Client: The target is a hemerythrin-like domain-containing protein from Betaproteobacteria: MQTSTAAPELMHWTDSLNTGDARMDETHQEFVDMINQILATPEDEQLPVYKAFLAHTVEHFAQEERWMLATGFSADNCHAEHHATILETMRVVEAHYLDTDKQIITRLAEALAEWFPGHANSMDAGLAAHLKSVGFDSETETLADPSAIKNVTMSGCGSVSCTS

The starting nanobody, numbered sequentially like the target, is: EVQLVESGGGLVQAGGSLRLFCAASGFTDDEDTLAWLRQAPGKRREWVAMINSKGNTMYADSVKDRFTISRDNAKNTVSLQMNSLKPEDTAIYFCAAINLEWIIEGLLKRHWGQGTQVTVSS

Modelled complex:
Amino acid sequence: MQTSTAAPELMHWTDSLNTGDARMDETHQEFVDMINQILATPEDEQLPVYKAFLAHTVEHFAQEERWMLATGFSADNCHAEHHATILETMRVVEAHYLDTDKQIITRLAEALAEWFPGHANSMDAGLAAHLKSVGFDSETETLADPSAIKNVTMSGCGSVSCTS
Amino acid sequence: EVQLVESGGGLVQAGGSLRLFCAASGFTDDEDTLAWLRQAPGKRREWVAMINSKGNTMYADSVKDRFTISRDNAKNTVSLQMNSLKPEDTAIYFCAAINLEWIIEGLLKRHWGQGTQVTVSS
């Protein structure tokens, strides 16, 4: 499949992507930077940068899920569900790229660039606000007062800020 | 409408074997990747194995060399042979279809079965 000679449109970081949690926002900046690195890489050369992006995304989502668990979410909350689905898709994309479709990684990167601002401004922003409200320190992953999360361990979806 | 129905779960002793089956129907496209996923109580969902329409497979490190995924494209079925089972393999196992042709339109689109329970006693 012919690689594109036209540069794909890069994703621009804007202050509207900030969630208000410094560690989360730093990780989100790295996420955007790696999307752009992929988009700037010729399609037939994307596999190494894609594997690095997948590894980063695994840790990006795991970090947020550790924060969720530490602050009263169940492990199977709807935010974590979206993370799992994205990672599953990213693994299928890797396999599809290796088969024959050298455009599929670019298409995924573009889809993630379109999806991410909404996700950051809904589920991630909600998590950031929750961490602040209970006094959780994302840098040290510590919670000074464990009783602050008593209201979060509710049944059902188990979501506290996992909406929209 | 896409439907996925899992079967073959049950109770088995550690070191034993079990074979899961998934019947898939209602697909409008034969390019789907079929997958087995699993979820233990109170744990996040994890992927187990995937097989594309050409028969190429991927496995999670935790099950590599113990589990074997296979598919029958004519019958649109997928199976998972699970050998050397461990208590940590205890979970509800789900069959899923993942179609990349629509990835841009619906990044989180997923078709799921209801799941089949696998319990591995020590």
């Amino acid at each position: 499949m012919q690689t594109s000679t036209a540069a794909p449109e890069l994703m621009h970081w804007t202050d509207s992507l900030n969630t208000g949690d410094a560690r989360m926002d730093e990780t989100h900046q790295e996420f955007v930077d790696m999307i752009n690195q992929i988009l700037a890489t010729p399609e037939d050369e994307q596999l190494p940068v894609y594997k690095a992006f997948l590894a980063h995304t695994v840790e990006h989502f795991a970090q947020e899920e550790r924060w969720m668990l530490a602050t009263g979410f169940s492990a199977d909350n709807c935010h974590a569900e979206h993370h799992a689905t994205i990672l599953e898709t990213m693994r299928v994309v890797e396999a599809h790229y290796l088969d024959t479709d050298k455009q599929i990684i670019t298409r995924l990167a573009e889809a993630l660039a379109e999806w991410f601002p909404g996700h950051a401004n809904s589920m991630d922003a909600g998590l950031a606000a929750h961490l602040k409200s209970v006094g959780f320190d994302s840098e040290t992953e510590t919670l000074a007062d464990p009783s602050a999360i008593k209201n979060v361990t509710m049944s059902g979806c188990g979501s506290v800020s996992c909406t929209s | 409408e896409v439907q996925l129905v899992e079967s073959g779960g049950g109770l088995v002793q550690a070191g034993g074997s079990l074979r899961l089956f998934c019947a898939a129907s209602g697909f409008t496209d034969d390019e789907d990747t079929l997958a087995w996923l699993r979820q233990a109580p109170g744990k996040r969902r994890e992927w187990v194995a995937m097989i594309n329409s050409k028969g190429n497979t991927m496995y999670a490190d935790s099950v590599k060399d113990r589990f074997t995924i296979s598919r029958d494209n004519a019958k649109n079925t997928v199976s998972l042979q699970m050998n050397s089972l461990k208590p940590e393999d205890t979970a509800i196992y789900f069959c899923a279809a993942i179609n990349l042709e629509w990835i841009i339109e619906g990044l989180l689109k997923r078709h799921w079965g209801q799941g089949t329970q696998v319990t591995v006693s020590s």

Consultant: All structures and binding effects discussed here are computed predictions rather than measurements.

Client: How does I98R+L100I+R110G, in the binder's CDR3, fare?

Consultant: It is strongly disfavored by the calculation. In the parent sequence, meaning the best design so far, Ile98 rests on the target's Val92, and Leu100 on its Val92, Val93, His96 and Ile104. Arg110 forms a salt bridge with target Glu88 and hydrogen bonds with Thr89 and the Thr85 backbone. The mutant has no reliable predicted pose, and no single change can be blamed.

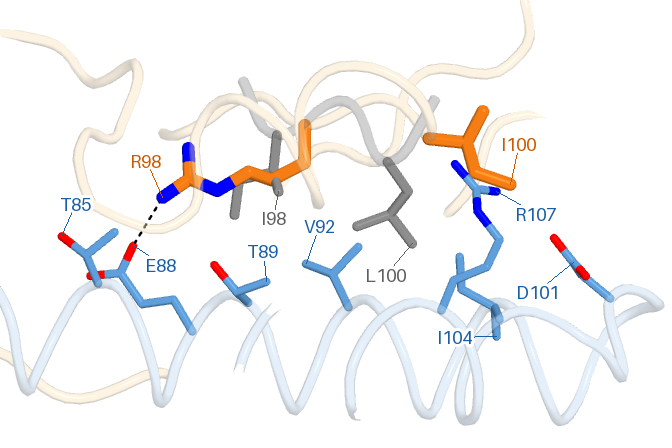
L100I and I98R, with old side chains gray, new ones orange and target residues blue, including Glu88, Thr89, Val92 and Ile104. Each close-up shows one of several predicted models, with close polar atoms joined by dashes; the text goes by what most predictions agree on, which may be fewer bonds.

Client: What about L107V alone, in the same loop?

Consultant: The calculation heavily disfavors it. The binder's Leu107 lies against a hydrophobic patch formed by target Ile86, Ala111, Leu112 and Trp115, and with valine the complex cannot be modelled confidently. Valine is also nonpolar, so its shorter, beta-branched shape may be the problem.

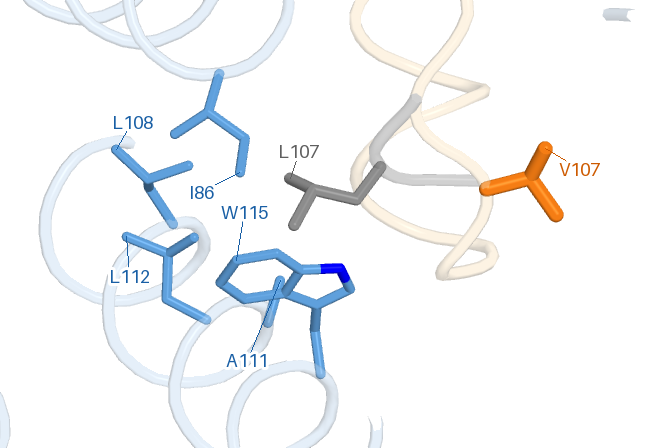
L107V beside target Ile86, Ala111, Leu112 and Trp115.

Client: And L100I+L107P+R110G?

Consultant: That is disfavored by a wide margin, with no dependable placement of the binder. It alters two hydrophobic CDR3 contacts while removing the arginine that pairs with target Glu88, and their effects cannot be separated here.

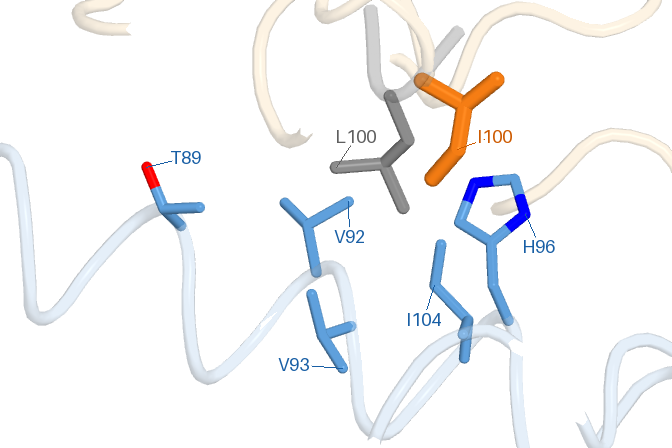
L100I with target Val92, Val93, His96 and Ile104.

Client: What does D29I do in CDR1?

Consultant: It is sharply disfavored. The binder's Asp29 has no lasting contact with the target, yet the mutant's pose is uncertain. The contacts do not explain this result.

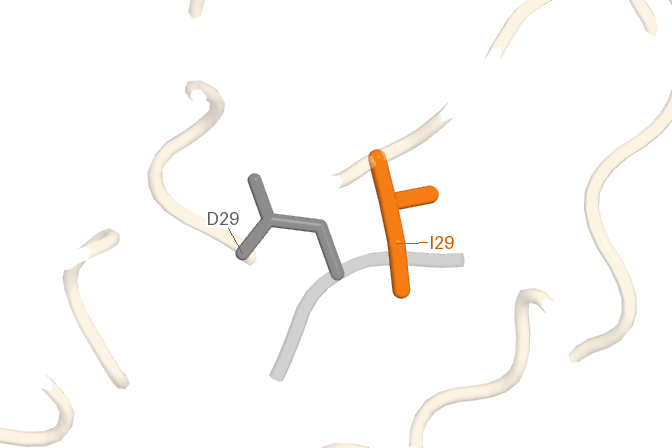
D29I, with no target residue near enough to draw.

Client: How about M50Y in CDR2?

Consultant: The calculation strongly disfavors it. Met50 lies across the target's Glu88, Arg91 and Val92, while the mutant finds no convincing position. Flexible methionine may adapt to this helical surface in a way that a bulky, rigid ring cannot.

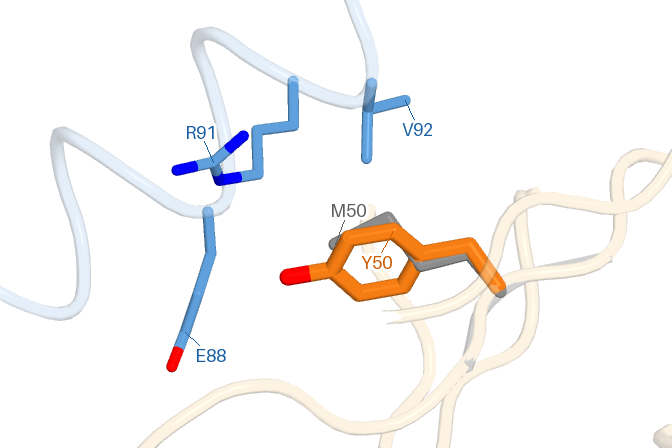
M50Y laid onto the parent sequence's pose, with target Glu88, Arg91 and Val92.

Client: And N52Y, also in CDR2?

Consultant: It too is heavily disfavored. Asn52 hydrogen-bonds to the target's Asp99, and with tyrosine no trustworthy complex emerges. Tyrosine can also donate a hydrogen bond, but it is probably too long for the spacing that suits asparagine.

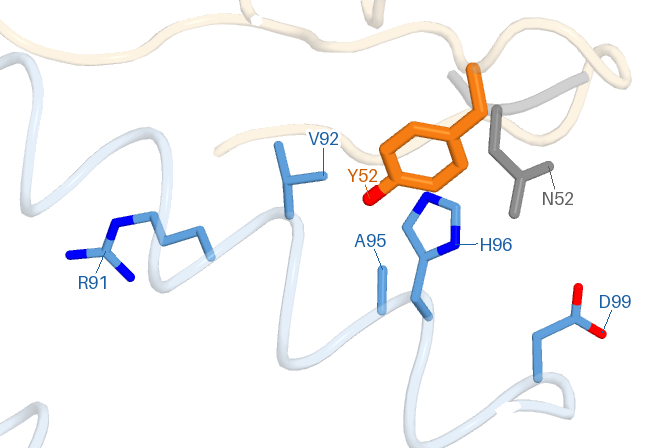
N52Y near target Ala95, His96 and Asp99.

Client: What happens with I98Y+L107S+L108Y?

Consultant: This mutant is greatly disfavored, and its pose is unresolved. All the replaced CDR3 residues make packing contacts, Leu108 with the target's His82, Thr85 and Ile86. Serine may leave the Trp115 patch poorly covered, and the tyrosines may crowd the interface, but neither idea is tested separately.

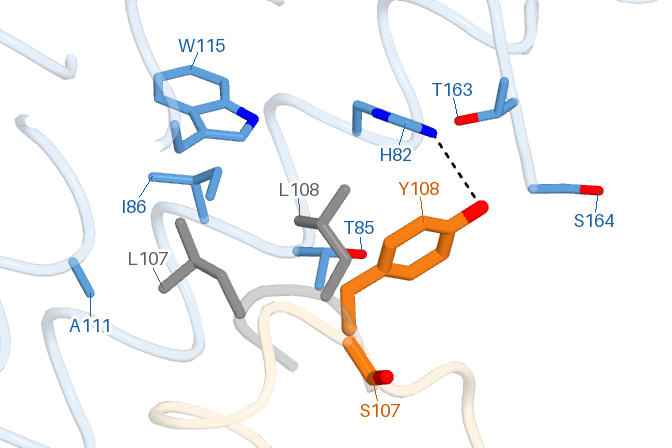
L108Y and L107S with target His82, Thr85, Ile86 and Trp115.

Client: What about T33Y+M58K+W102E, one change in each CDR?

Consultant: It is favored by the calculation and becomes the parent sequence. Thr33 touches only the target's Val92, whereas Tyr33 also covers Ala95 and His96 and hydrogen-bonds to Asp99 and the His96 backbone. A ring with a polar tip seems well matched to that mixed surface. Binder position 58 shifts from target Arg91 to Ala95, and position 102 makes no steady contact before or after.

Elsewhere, the binder's Glu101 gains a salt bridge to target Arg107, and its Ile104 reaches target Ile104 and Leu108. Its Met50 loses contact with target Glu88 and Arg91, and its Asn56 loses a hydrogen bond to Asp99. Tyr33 is a plausible contributor, but the gain belongs to the combination.

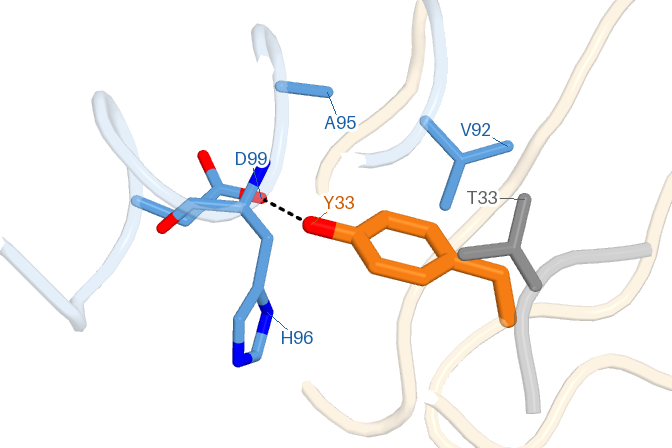
T33Y against target Val92, Ala95, His96 and Asp99.

Client: From there, how does Y33F+N52M+L107T do?

Consultant: It is strongly disfavored, leaving the binder without a credible pose. Phenylalanine and methionine lack the groups through which Tyr33 and Asn52 bond to target Asp99, and threonine brings a small, polar side chain to the Trp115 patch. Any of these could contribute.

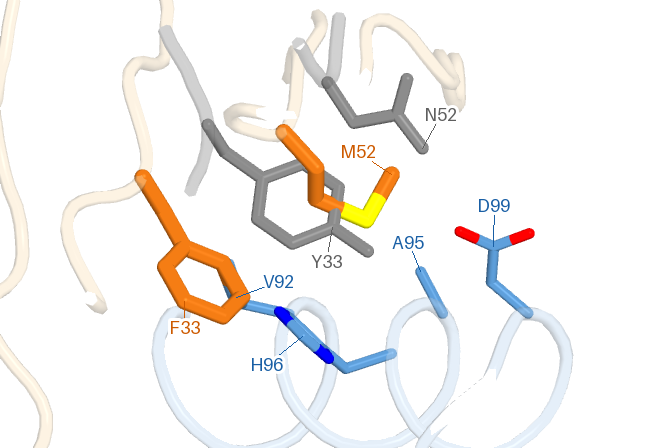
Y33F and N52M near target Val92, His96 and Asp99.

Client: And I98R by itself?

Consultant: The calculation disfavors it by a large margin. Arg98 trades isoleucine's contact with target Val92 for a salt bridge to Glu88 and a hydrogen bond to Thr89. The binder's Ile103 also gains target Val92, and its Leu107 backbone bonds to Thr89. However, its Tyr33, Arg44 and Arg45 lose contacts with target Asp99, Ala84 and Thr85, respectively. Binder Arg110 already engages Glu88 and Thr89, so another arginine may crowd positive charge onto the same site.

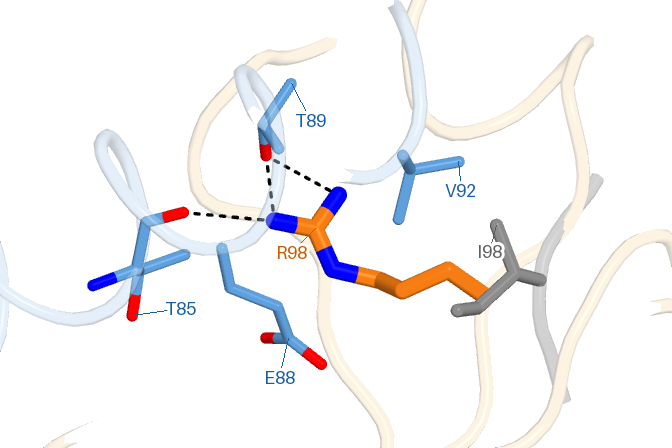
I98R with target Thr85, Glu88, Thr89 and Val92.

Client: What is the result for D32K+I98L+I104Q?

Consultant: It is disfavored. In CDR1, Lys32 loses aspartate's glancing contact with target His96, while in CDR3 Leu98 keeps target Val92 and adds Thr89. Binder position 104 exchanges packing against target Ile104, Arg107 and Leu108 for a hydrogen bond to the Arg107 backbone. The binder's Asn56 regains its bond to Asp99, but its Glu101 salt bridge disappears. The lost packing and charge pairing may outweigh the additions.

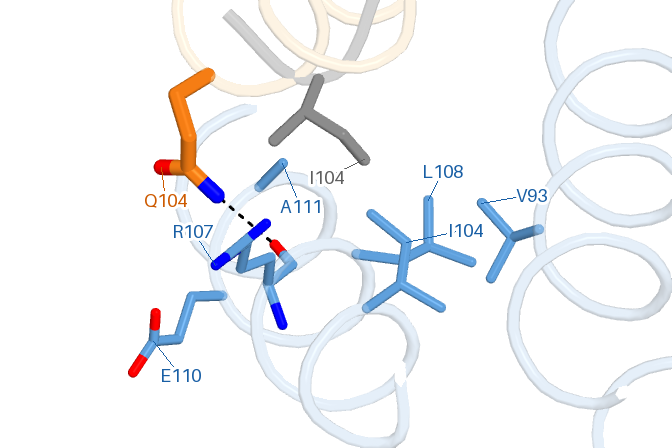
I104Q beside target Ile104, Arg107 and Leu108.

Client: How about D32H+Y33R+L108Y?

Consultant: That combination is heavily disfavored and gives no reliable model of the complex. The binder's Asp32 only grazes the target, so likelier causes are losing the Tyr33 ring or forcing a larger residue against target His82, Thr85 and Ile86.

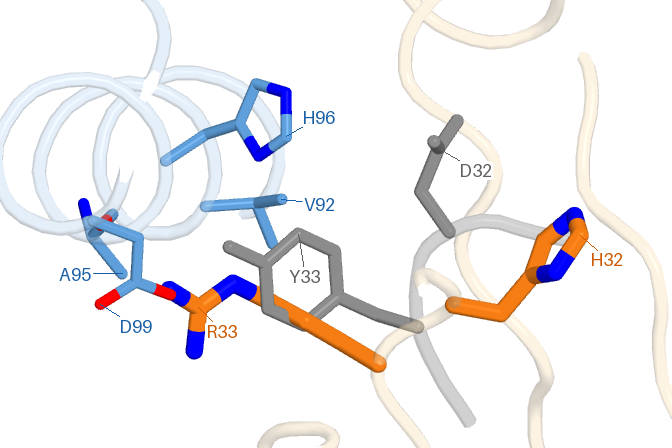
Y33R and D32H with target Val92, Ala95, His96 and Asp99.

Client: What does L100I do alone?

Consultant: The calculation favors it, and it joins the parent sequence. Ile100 keeps leucine's contacts with the target's His96 and Ile104 but drops Val92, so the contacts offer no clear reason for the gain. Beta branching might help shape the loop. This same change appears in two strongly disfavored mutants above, which shows how little a combination can say about one member.

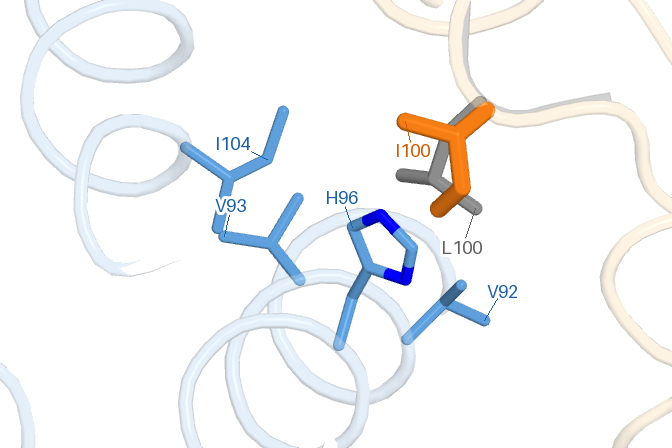
L100I among target Val92, Val93, His96 and Ile104.

Client: And D30S+L107P+R110G?

Consultant: This one is disfavored. Position 30 in CDR1 has no steady contact either way. Pro107 retains leucine's hydrophobic partners and the backbone hydrogen bond to target Thr89, and the binder's Leu108 gains target Trp115. Gly110, though, gives up all of arginine's contacts with target Thr85, Glu88 and Thr89. Nothing replaces them, which is the likeliest cost.

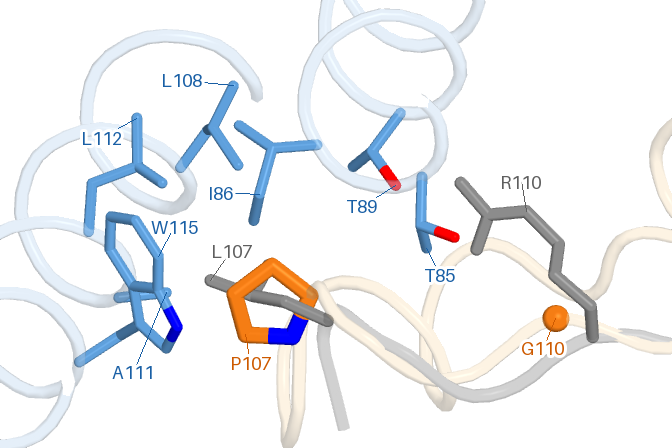
L107P and R110G with target Thr85, Ile86, Thr89 and Trp115.

Client: What about N56K+I104L+R110G?

Consultant: It is also disfavored by the calculation. In CDR2, Lys56 turns a marginal contact with target Asp99 into a salt bridge. But the binder's Leu104 keeps only target Arg107, its Leu108 loses target Thr85, and Gly110 again abandons arginine's polar contacts. The new salt bridge apparently cannot make up for these losses.

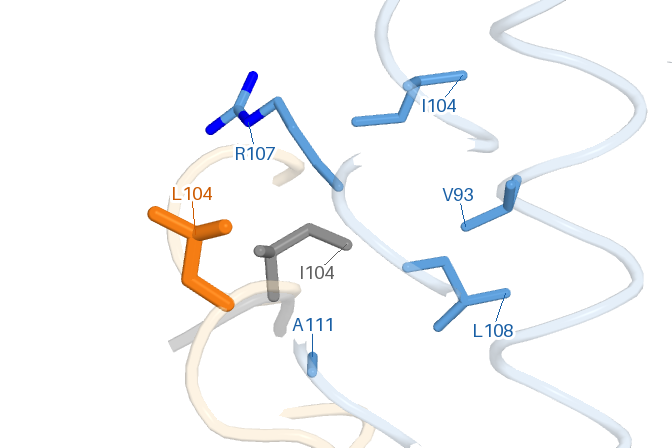
I104L near target Ile104, Arg107 and Leu108.

Client: How does I98R+L107P+R110G fare?

Consultant: It is favored, and all three changes are carried forward. Gly110 makes no steady contact, but Arg98 now supplies the salt bridge to target Glu88 and the hydrogen bond to Thr89 while still touching Val92. Pro107 loses target Ala111 but keeps Ile86, Leu112, Trp115 and its backbone bond to Thr89. The framework's Trp112 newly rests on target Thr85.

The arginine's role seems to move from binder position 110 to 98, which would explain why mutants with both arginines or neither are disfavored. The swap is not sufficient everywhere, however. The very first mutant contains it too, without Pro107 or T33Y+M58K+W102E, so the surrounding sequence evidently matters.

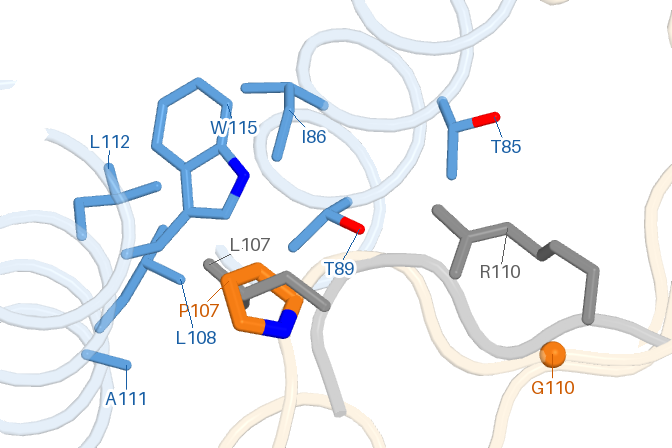
L107P and R110G beside target Ile86, Thr89, Leu112 and Trp115.

Client: And Y33F+N56L+I100V?

Consultant: The calculation is about neutral, so the parent sequence stays. Phe33 keeps the packing against target Val92, Ala95 and His96 without tyrosine's hydrogen bonds, and Val100 keeps target His96 and Ile104. Leu56 leans on target Asp99, which asparagine only brushes, and the binder's Lys54 gains a salt bridge to it. Either the ring matters more than its hydroxyl, or the new contacts compensate.

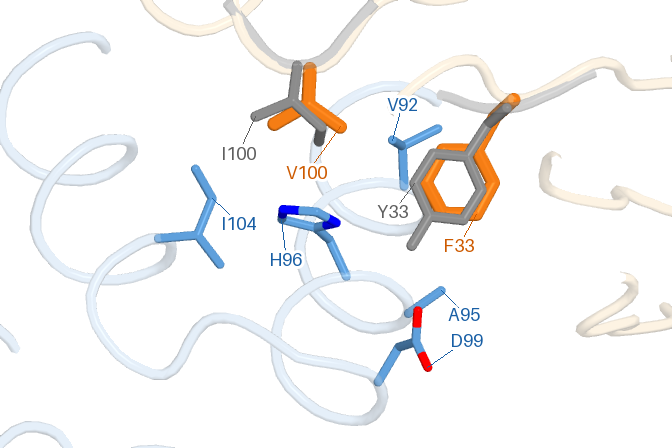
Y33F and I100V with target Val92, His96, Asp99 and Ile104.

Client: Which design is best overall?

Consultant: The one carrying T33Y+M58K+I98R+L100I+W102E+L107P+R110G. The calculation strongly favors it over the start and models its interface with confidence. Its sequence is: EVQLVESGGGLVQAGGSLRLFCAASGFTDDEDYLAWLRQAPGKRREWVAMINSKGNTKYADSVKDRFTISRDNAKNTVSLQMNSLKPEDTAIYFCAARNIEEIIEGPLKGHWGQGTQVTVSS

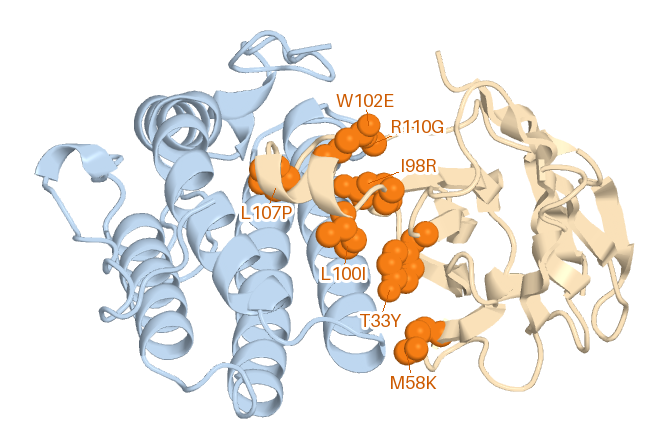
The whole final complex, with the target pale blue, the binder pale orange and side chains that differ from the start as orange spheres.

Client: What does this target want from a binder?

Consultant: The predictions favor nonpolar CDR3 side chains laid along its helices. Binder Ile100, Ile103 and Ile104 cover the surface around target Val92, His96, Ile104 and Leu108. Binder Pro107 sits on target Ile86, Leu112 and Trp115, a patch that leucine also fits, and binder Leu108 meets target His82, Thr85 and Ile86. An aromatic ring at binder position 33 suits target Val92, Ala95 and His96, with the binder's small Asn52 bonding to Asp99.

They also favor positive charge opposite the target's glutamates. Framework Arg44 pairs with Glu65, and Arg45 with Glu81 and Glu88, though neither is varied here. A single CDR3 arginine serves Glu88 and Thr89, from position 98 in the best design.

The predictions argue against arginine at both binder positions 98 and 110 or at neither, tyrosine at 50 or 52, valine at 107 and, for no evident reason, isoleucine at 29. Polar residues at 104 or 107, leucine at 104, arginine at 33 and tyrosine at 108 also look unpromising, although that evidence comes only from combined changes.